# A nanobody against alkyl hydroperoxide reductase

The target is alkyl hydroperoxide reductase/thiol specific antioxidant/Mal allergen from Methanomicrobiales.

Target sequence: MEQQQLIRTGDPARNFELKDQNDSTFDLFEQSGKKVLLSFHPLAWTPYCSAQMKSLEENRDILASLGTMAVGLSVDTVPCKKAWAENLGITHTPLLCDFWPHGHVAMTYGIFRDANGFSERANIIIDENRKVTFVKIYPLHSVPDIQEIITFLQHPTNLRAS

Starting nanobody, numbered sequentially along the chain: EVQLVESGGGVVQPGGSLRLSCAASGFTISDYDSYWYRQAAGIERELIASIEITGITGYVKSVKGRFTISRDNSENTMYLQMNSLRAEDTGLYYCATFRRGRNGEGDETHWGQGTLVTVSS

Computed backbone of the complex, before any changes:
């Protein structure tokens, strides 16, 4: 699979179907009536990625009050993500497994790091009509501040994005 | 001249079927991601189906299993087969295409004018 160009605010989202840590199917376009936060990270079981995923779980209620479902994405397998979610105490947030074809969703969104075999750290928000409204790539050695996402959802600025 | 033209709309009873066509001219439709949207009166235009350059398809929950998007590259035309139609499917149906710009070129987006579908008993 070839890597696409980086997705941008204003673009139509690209559909995908992945298993979460409990082997349940997630289909992006079927999330009717919701915004979806796609929170990509390089790998499971690392400190920055662990903090990132825990922040989604801890803030799930306020995200839901803003019409938003958050999911994590990385190239790790279902059994790996299951053990990791249990270790972190994550019980509500789907942790999606972009394992096979390896990194294909990250490639579709233009954020796969070919030399490393994993994705950038990124937050991408998809609105209720499957339009991309937010794209940010973060340094690999950082934890995205979930308050940035919450603030954006409270005061969207999509007029400036297109 | 670059154009997308929808056709195939009409009046149909609940449970019926329609096939919409979206003919492209002035560009090659297979070079673009392609979409169907619909707009009911007083509601914002909503995405309902997509077919990417790669052939990957997507459907929103309200149409999945009833609608099928397809593309015939030899006819430079995209289609939406709509089965098991419901009153809620009534609206103006638009096709659209999108391609990311390359080498400093701007993005390319094309919209059709829409074709009306009315589902009534």

Every structure and binding effect described here is predicted by computation rather than measured.

## CDR2 and CDR3 against the target surface

What happens when the binder takes S50->G in CDR2 and R100->L in CDR3? Predicted affinity is far lower, and no reliable pose emerges. In the parent, S50 grazes target F29, while R100 lies against target R8 and forms a salt bridge with target D11. Leucine cannot keep that bridge, though either replacement could be responsible.

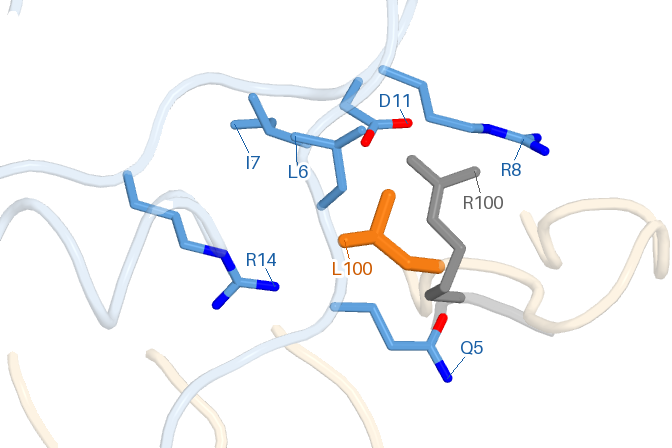
R100->L laid onto the parent's pose near target Q5, R8 and D11, with the old side chain gray, the new one orange and target residues blue. Throughout, dashed lines are the polar contacts of just the one model drawn; only those that persist from model to model count as bonds in the text.

Does Y59->F in CDR2 make a difference? It is predicted to be neutral, and the parent stays. Both rings only brush target F29 and E30, with phenylalanine also skimming N15, so the tyrosine hydroxyl seems to contribute little.

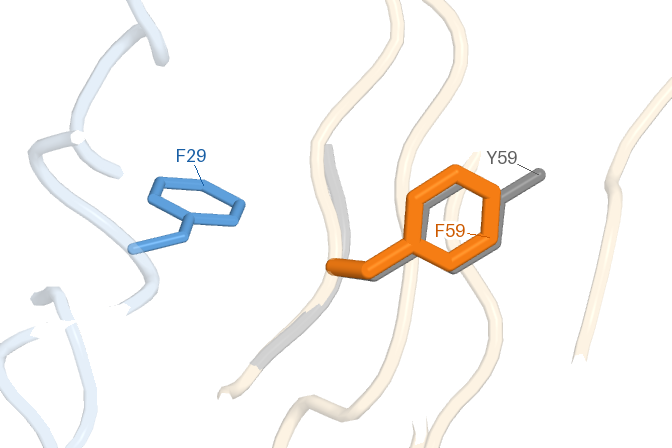
Y59->F beside target F29.

How does S50->T fare together with R102->K in CDR3? The modelled interaction gets weaker. Threonine, one methyl larger, rests more fully on target F29, and position 102 stays at the fringe of target Q5. Binder K61 loses contact with target E30, but these shifts offer no clear explanation.

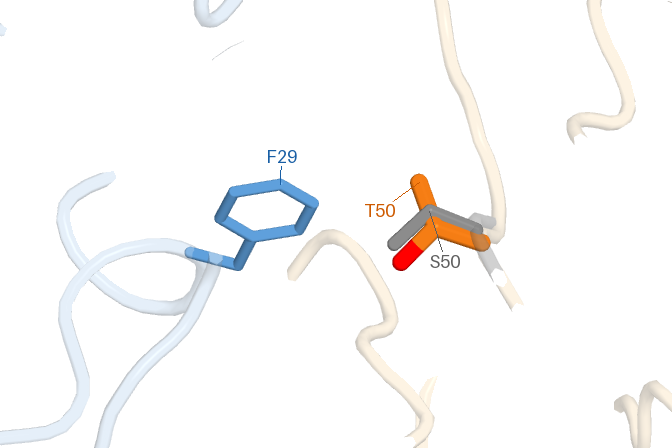
S50->T beside target F29.

What about I56->L in CDR2 with F98->V in CDR3? Predicted affinity decreases sharply, and the variant cannot be placed with confidence. I56 has no lasting target contact, whereas F98 lies against target P12. Aromatic rings stack well on proline, which makes the smaller valine the likelier cause.

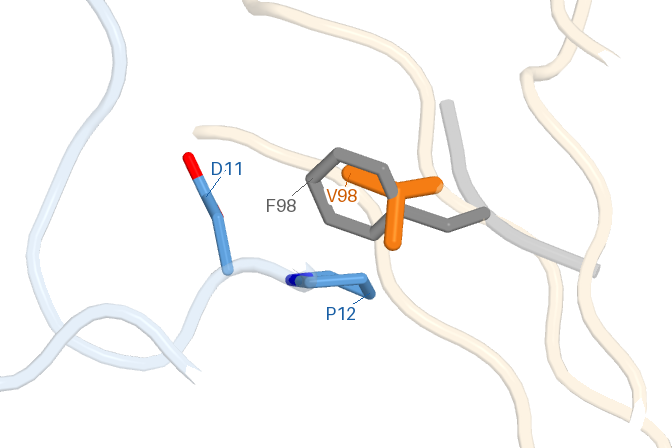
F98->V with target D11 and P12.

What follows from E52->A in CDR2 plus R102->G? The pair is predicted to be strongly deleterious, leaving no dependable pose. Alanine cannot reproduce the salt bridge from E52 to target R14. That may matter more than R102's faint touch on target Q5, although glycine could also loosen CDR3.

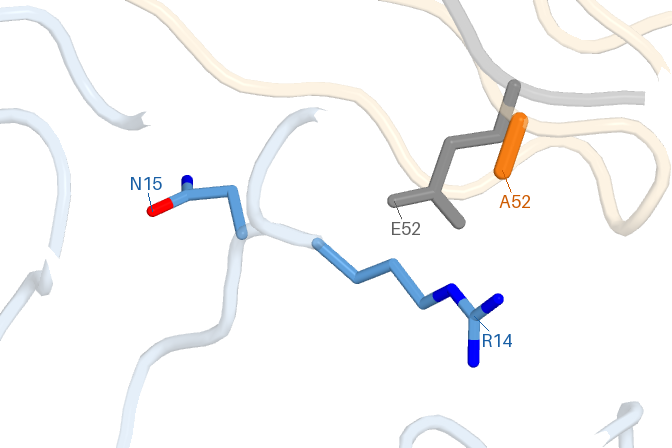
E52->A with target R14 and N15.

And if E52->N and Y59->L accompany D107->W in CDR3? Predicted affinity is much lower, again without a trustworthy pose. Besides altering a marginal contact at 59, this variant removes the acids that pair with target R14 and R8. Their separate costs are unknown, and the starting design remains the parent.

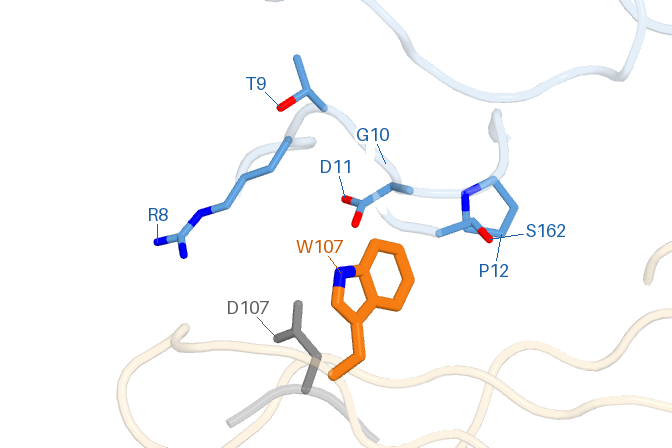
D107->W near target R8, D11 and P12.

## Around the target loop from Q5 to R14

What does G104->R in CDR3 do alone? Predicted affinity increases, and this variant becomes the parent. Where glycine has no steady contact, arginine lies along target R8 and hydrogen-bonds to the side chain and backbone of target T9. Arginines can stack despite their shared charge, and the added contacts apparently outweigh the repulsion. Elsewhere, binder E52 and T57 gain hydrogen bonds to target N15, and binder K64 gains a salt bridge to target E17.

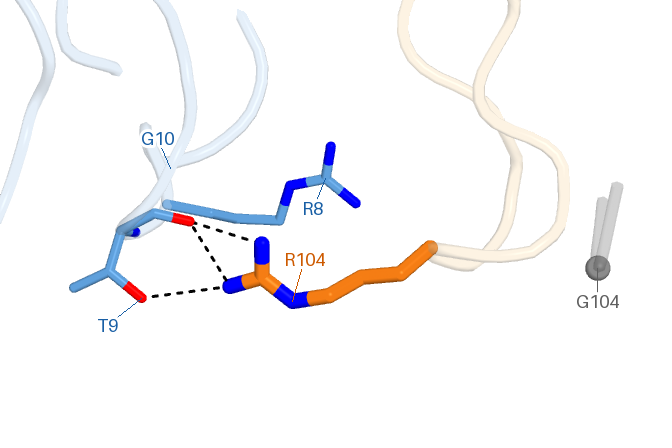
G104->R near target R8, T9 and G10, with the old binder laid onto the new pose.

How does this parent respond to D107->E? The modelled interaction gets far weaker. Glutamate keeps the charge but loses the salt bridge to target R8, while staying near the like-charged target D11. Binder R104 also leaves target R8, and binder E52 loses its bridge to target R14. One extra methylene seems enough to misplace the acid.

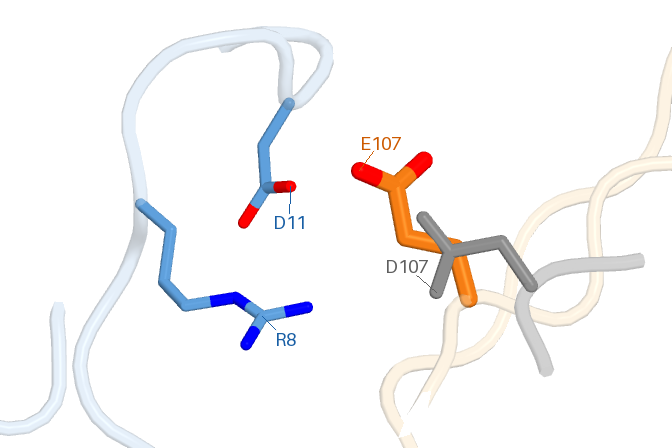
D107->E with target R8 and D11.

What comes of I53->T in CDR2 with N103->Y and T109->F in CDR3? Predicted affinity is lower. Position 53 has no steady contact either way, 103 gives up a light touch on target R8, and F109 newly meets target P12. Meanwhile, binder R100 loses hydrogen bonds to target Q5 and L6, which may outweigh the added packing.

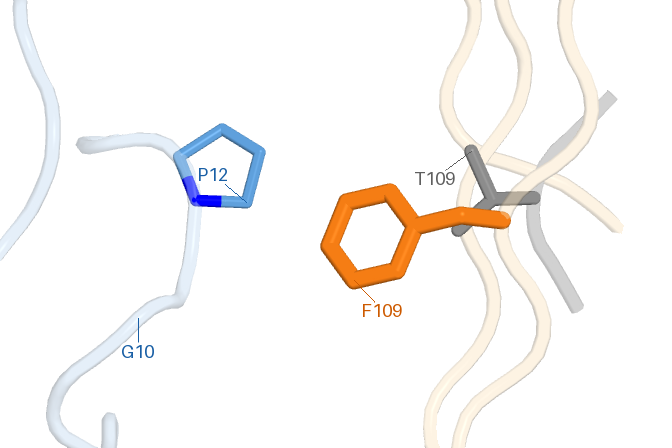
T109->F near target G10 and P12.

Suppose T109->F comes with E52->Q and R100->K? This combination is predicted to be beneficial, and all three are carried forward. F109 again reaches target P12. Q52 gives up the salt bridge to target R14 but still rests against it and bonds to the target N15 backbone. K100 keeps the bridge to target D11 and the bond to target L6, losing the bond to target Q5. Added packing with most polar contacts intact is a plausible reason, though no single replacement can take the credit.

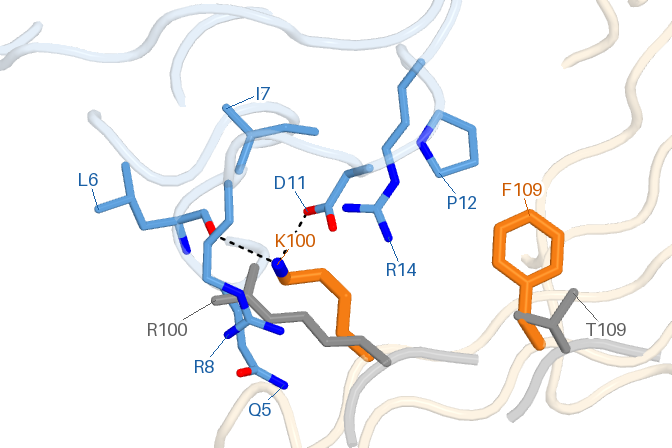
R100->K and T109->F with target Q5, R8, D11 and P12.

What is the effect of I53->T with K100->Q? The modelled interaction gets stronger, making this variant the parent. T53 still has no steady partner. Glutamine trades the salt bridge for hydrogen bonds to target D11 and Q5, keeps the bond to the target L6 backbone, and removes a positive charge beside target R8. A neutral amide probably suits this patch of mixed charges, although an indirect contribution from T53 is possible.

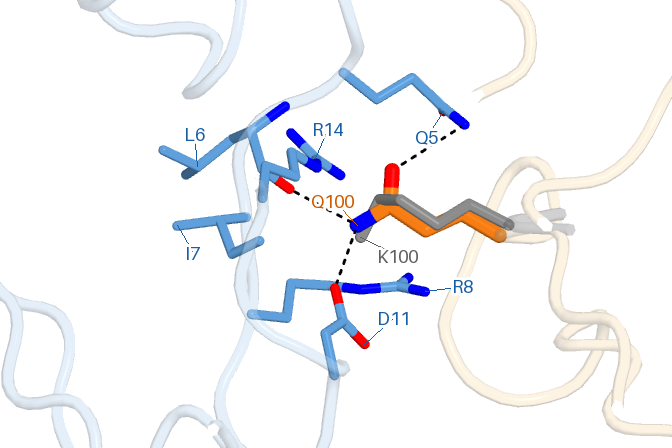
K100->Q among target Q5, L6, R8 and D11.

## The aromatic contacts and their neighbours

Where do Y59->E, F98->L and D107->Q lead? Predicted affinity decreases greatly. E59 only skims target F29, L98 keeps target P12 but loses D11, and Q107 exchanges the bridge to target R8 for a hydrogen bond to target Q5. Binder K64 also loses its bridges to target E17 and E30, so the cost may be spread across the interface.

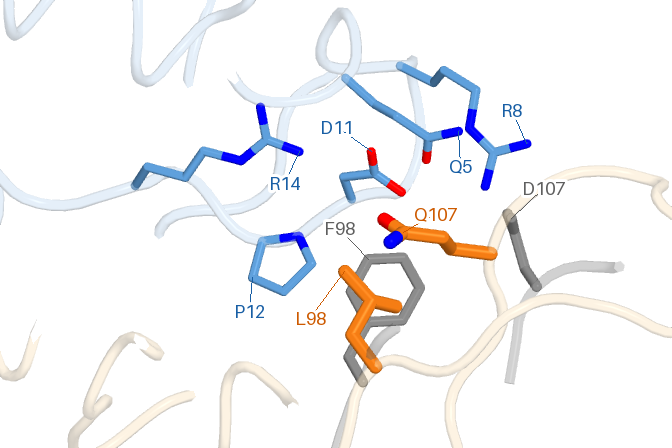
D107->Q and F98->L near target Q5, R8, D11 and P12.

How about Y59->W, F98->Y and R104->T? Predicted affinity is far lower, with no convincing pose. In the parent, Y59 is peripheral, F98 sits against target D11 and P12, and R104 lies along target R8. Larger aromatics might crowd the interface and threonine might fall short, but without a pose these remain guesses.

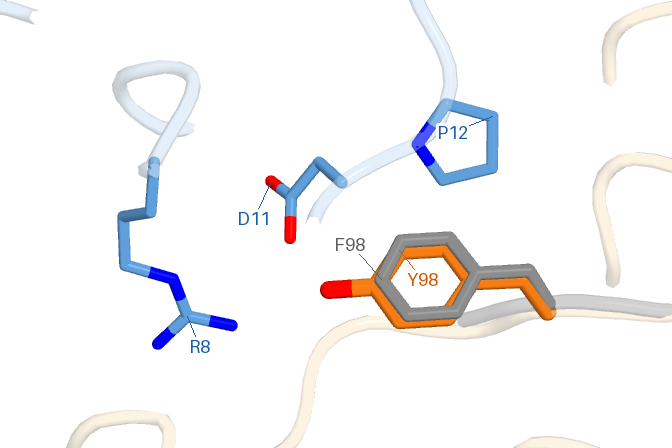
F98->Y laid onto the parent's pose near target R8, D11 and P12.

What if R104->P joins the reversions T53->I and F109->T? The set is predicted to be deleterious. Position 53 remains without a partner, proline only grazes target R8 and R160, and T109 loses the contact with target P12. A new backbone hydrogen bond from binder G101 to target R8 apparently does not offset the lost packing.

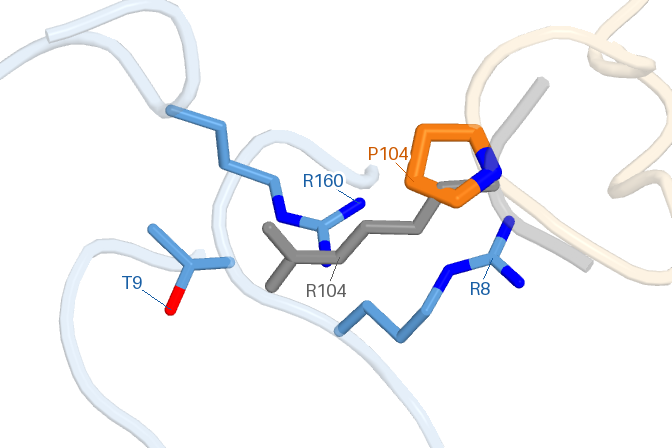
R104->P with target R8, T9 and R160.

## CDR3 facing target Q5, R8 and D11

How do T57->Q in CDR2 and Q100->Y act together? The modelled interaction becomes much weaker. Position 57 keeps its backbone bond to target N15. Tyrosine spreads over target Q5, R8, D11 and R14 and hydrogen-bonds to the last two, but loses glutamine's bonds to target Q5 and L6. Binder K64 also loses its bridge to target E17. Broader contact seems a poor substitute for those particular bonds.

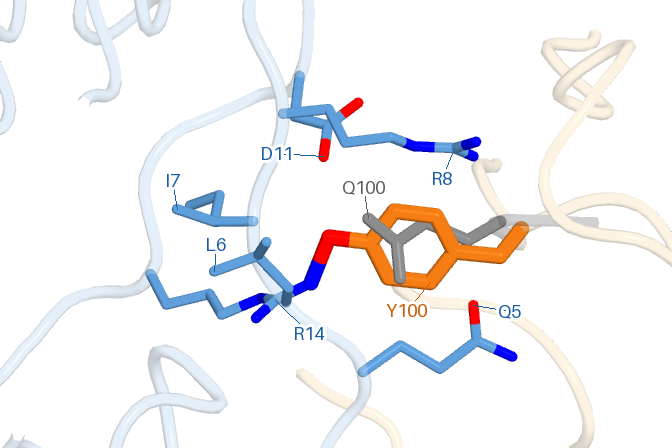
Q100->Y among target Q5, R8, D11 and R14.

What results from Q100->A with D107->E? Predicted affinity decreases. Alanine scarcely reaches target Q5 and D11 and has no side-chain group for hydrogen bonding, while E107 again fails to bridge to target R8. Either loss could contribute.

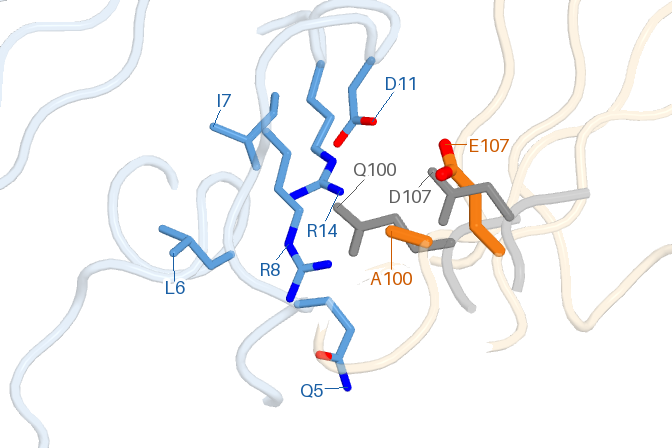
Q100->A and D107->E near target Q5, R8 and D11.

And Q100->Y by itself? It is predicted to be strongly deleterious. Tyrosine retains a hydrogen bond to target D11 but loses those to target Q5 and L6, along with the packing on target R8. This replacement alone thus suffices for a large drop, probably because a rigid ring cannot reproduce the amide's bonding geometry.

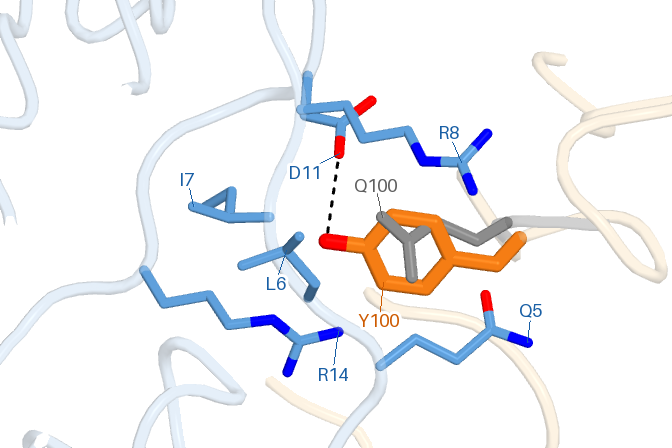
Q100->Y with target Q5, L6, R8 and D11.

What do N103->L and R104->S change? Predicted affinity is lower, so the parent stays. Neither new side chain holds a target contact, whereas N103 brushes target R8 and R104 lies against it. Binder Q100 also loses its bond to target Q5, suggesting that this stretch helps position the rest of CDR3.

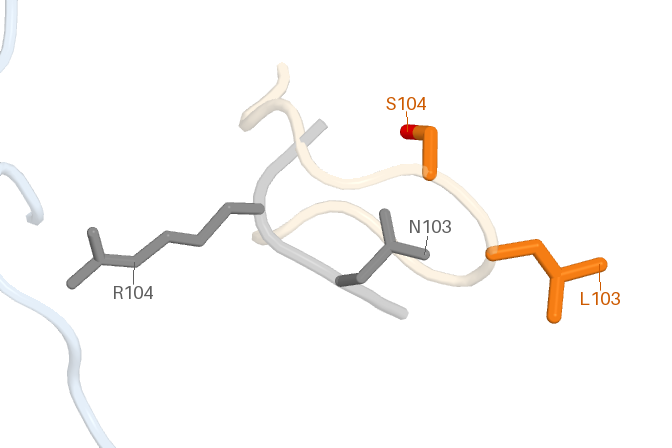
R104->S and N103->L, with the old binder laid onto the new pose.

## The interface as a whole

The best design carries E52->Q, I53->T, R100->Q, G104->R and T109->F. Its predicted affinity is far higher than that of the start, and its interface is modelled with confidence.

Final sequence: EVQLVESGGGVVQPGGSLRLSCAASGFTISDYDSYWYRQAAGIERELIASIQTTGITGYVKSVKGRFTISRDNSENTMYLQMNSLRAEDTGLYYCATFRQGRNREGDEFHWGQGTLVTVSS

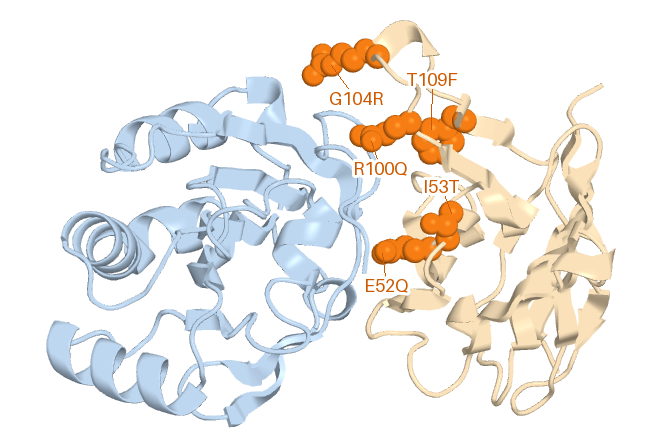
The final complex, with the target pale blue, the binder pale orange and side chains that differ from the start as orange spheres.

In CDR3, the predictions favor glutamine at 100 to bond with target Q5, L6 and D11, arginine at 104 to lie along target R8, and aspartate at 107 to pair with that same residue. Binder Y35, F98 and F109 cover target P12, although F109 is never tested alone and appears in both a gain and a loss.

In CDR2, the favored design keeps a long polar side chain at 52 against target R14 and N15, where a charge appears optional. Its framework contacts, never themselves replaced, include L47 against target F29 and R130, backbone bonds from R45 and L47 to target N129, and K64 among target E17, D27 and E30.

The predictions most directly disfavor tyrosine at 100 and glutamate at 107. Variants that shorten 52 or replace F98 or R104 also fare worse, though always alongside other replacements. Overall, they favor side chains with the reach to keep specific polar contacts over those that merely preserve charge or add bulk.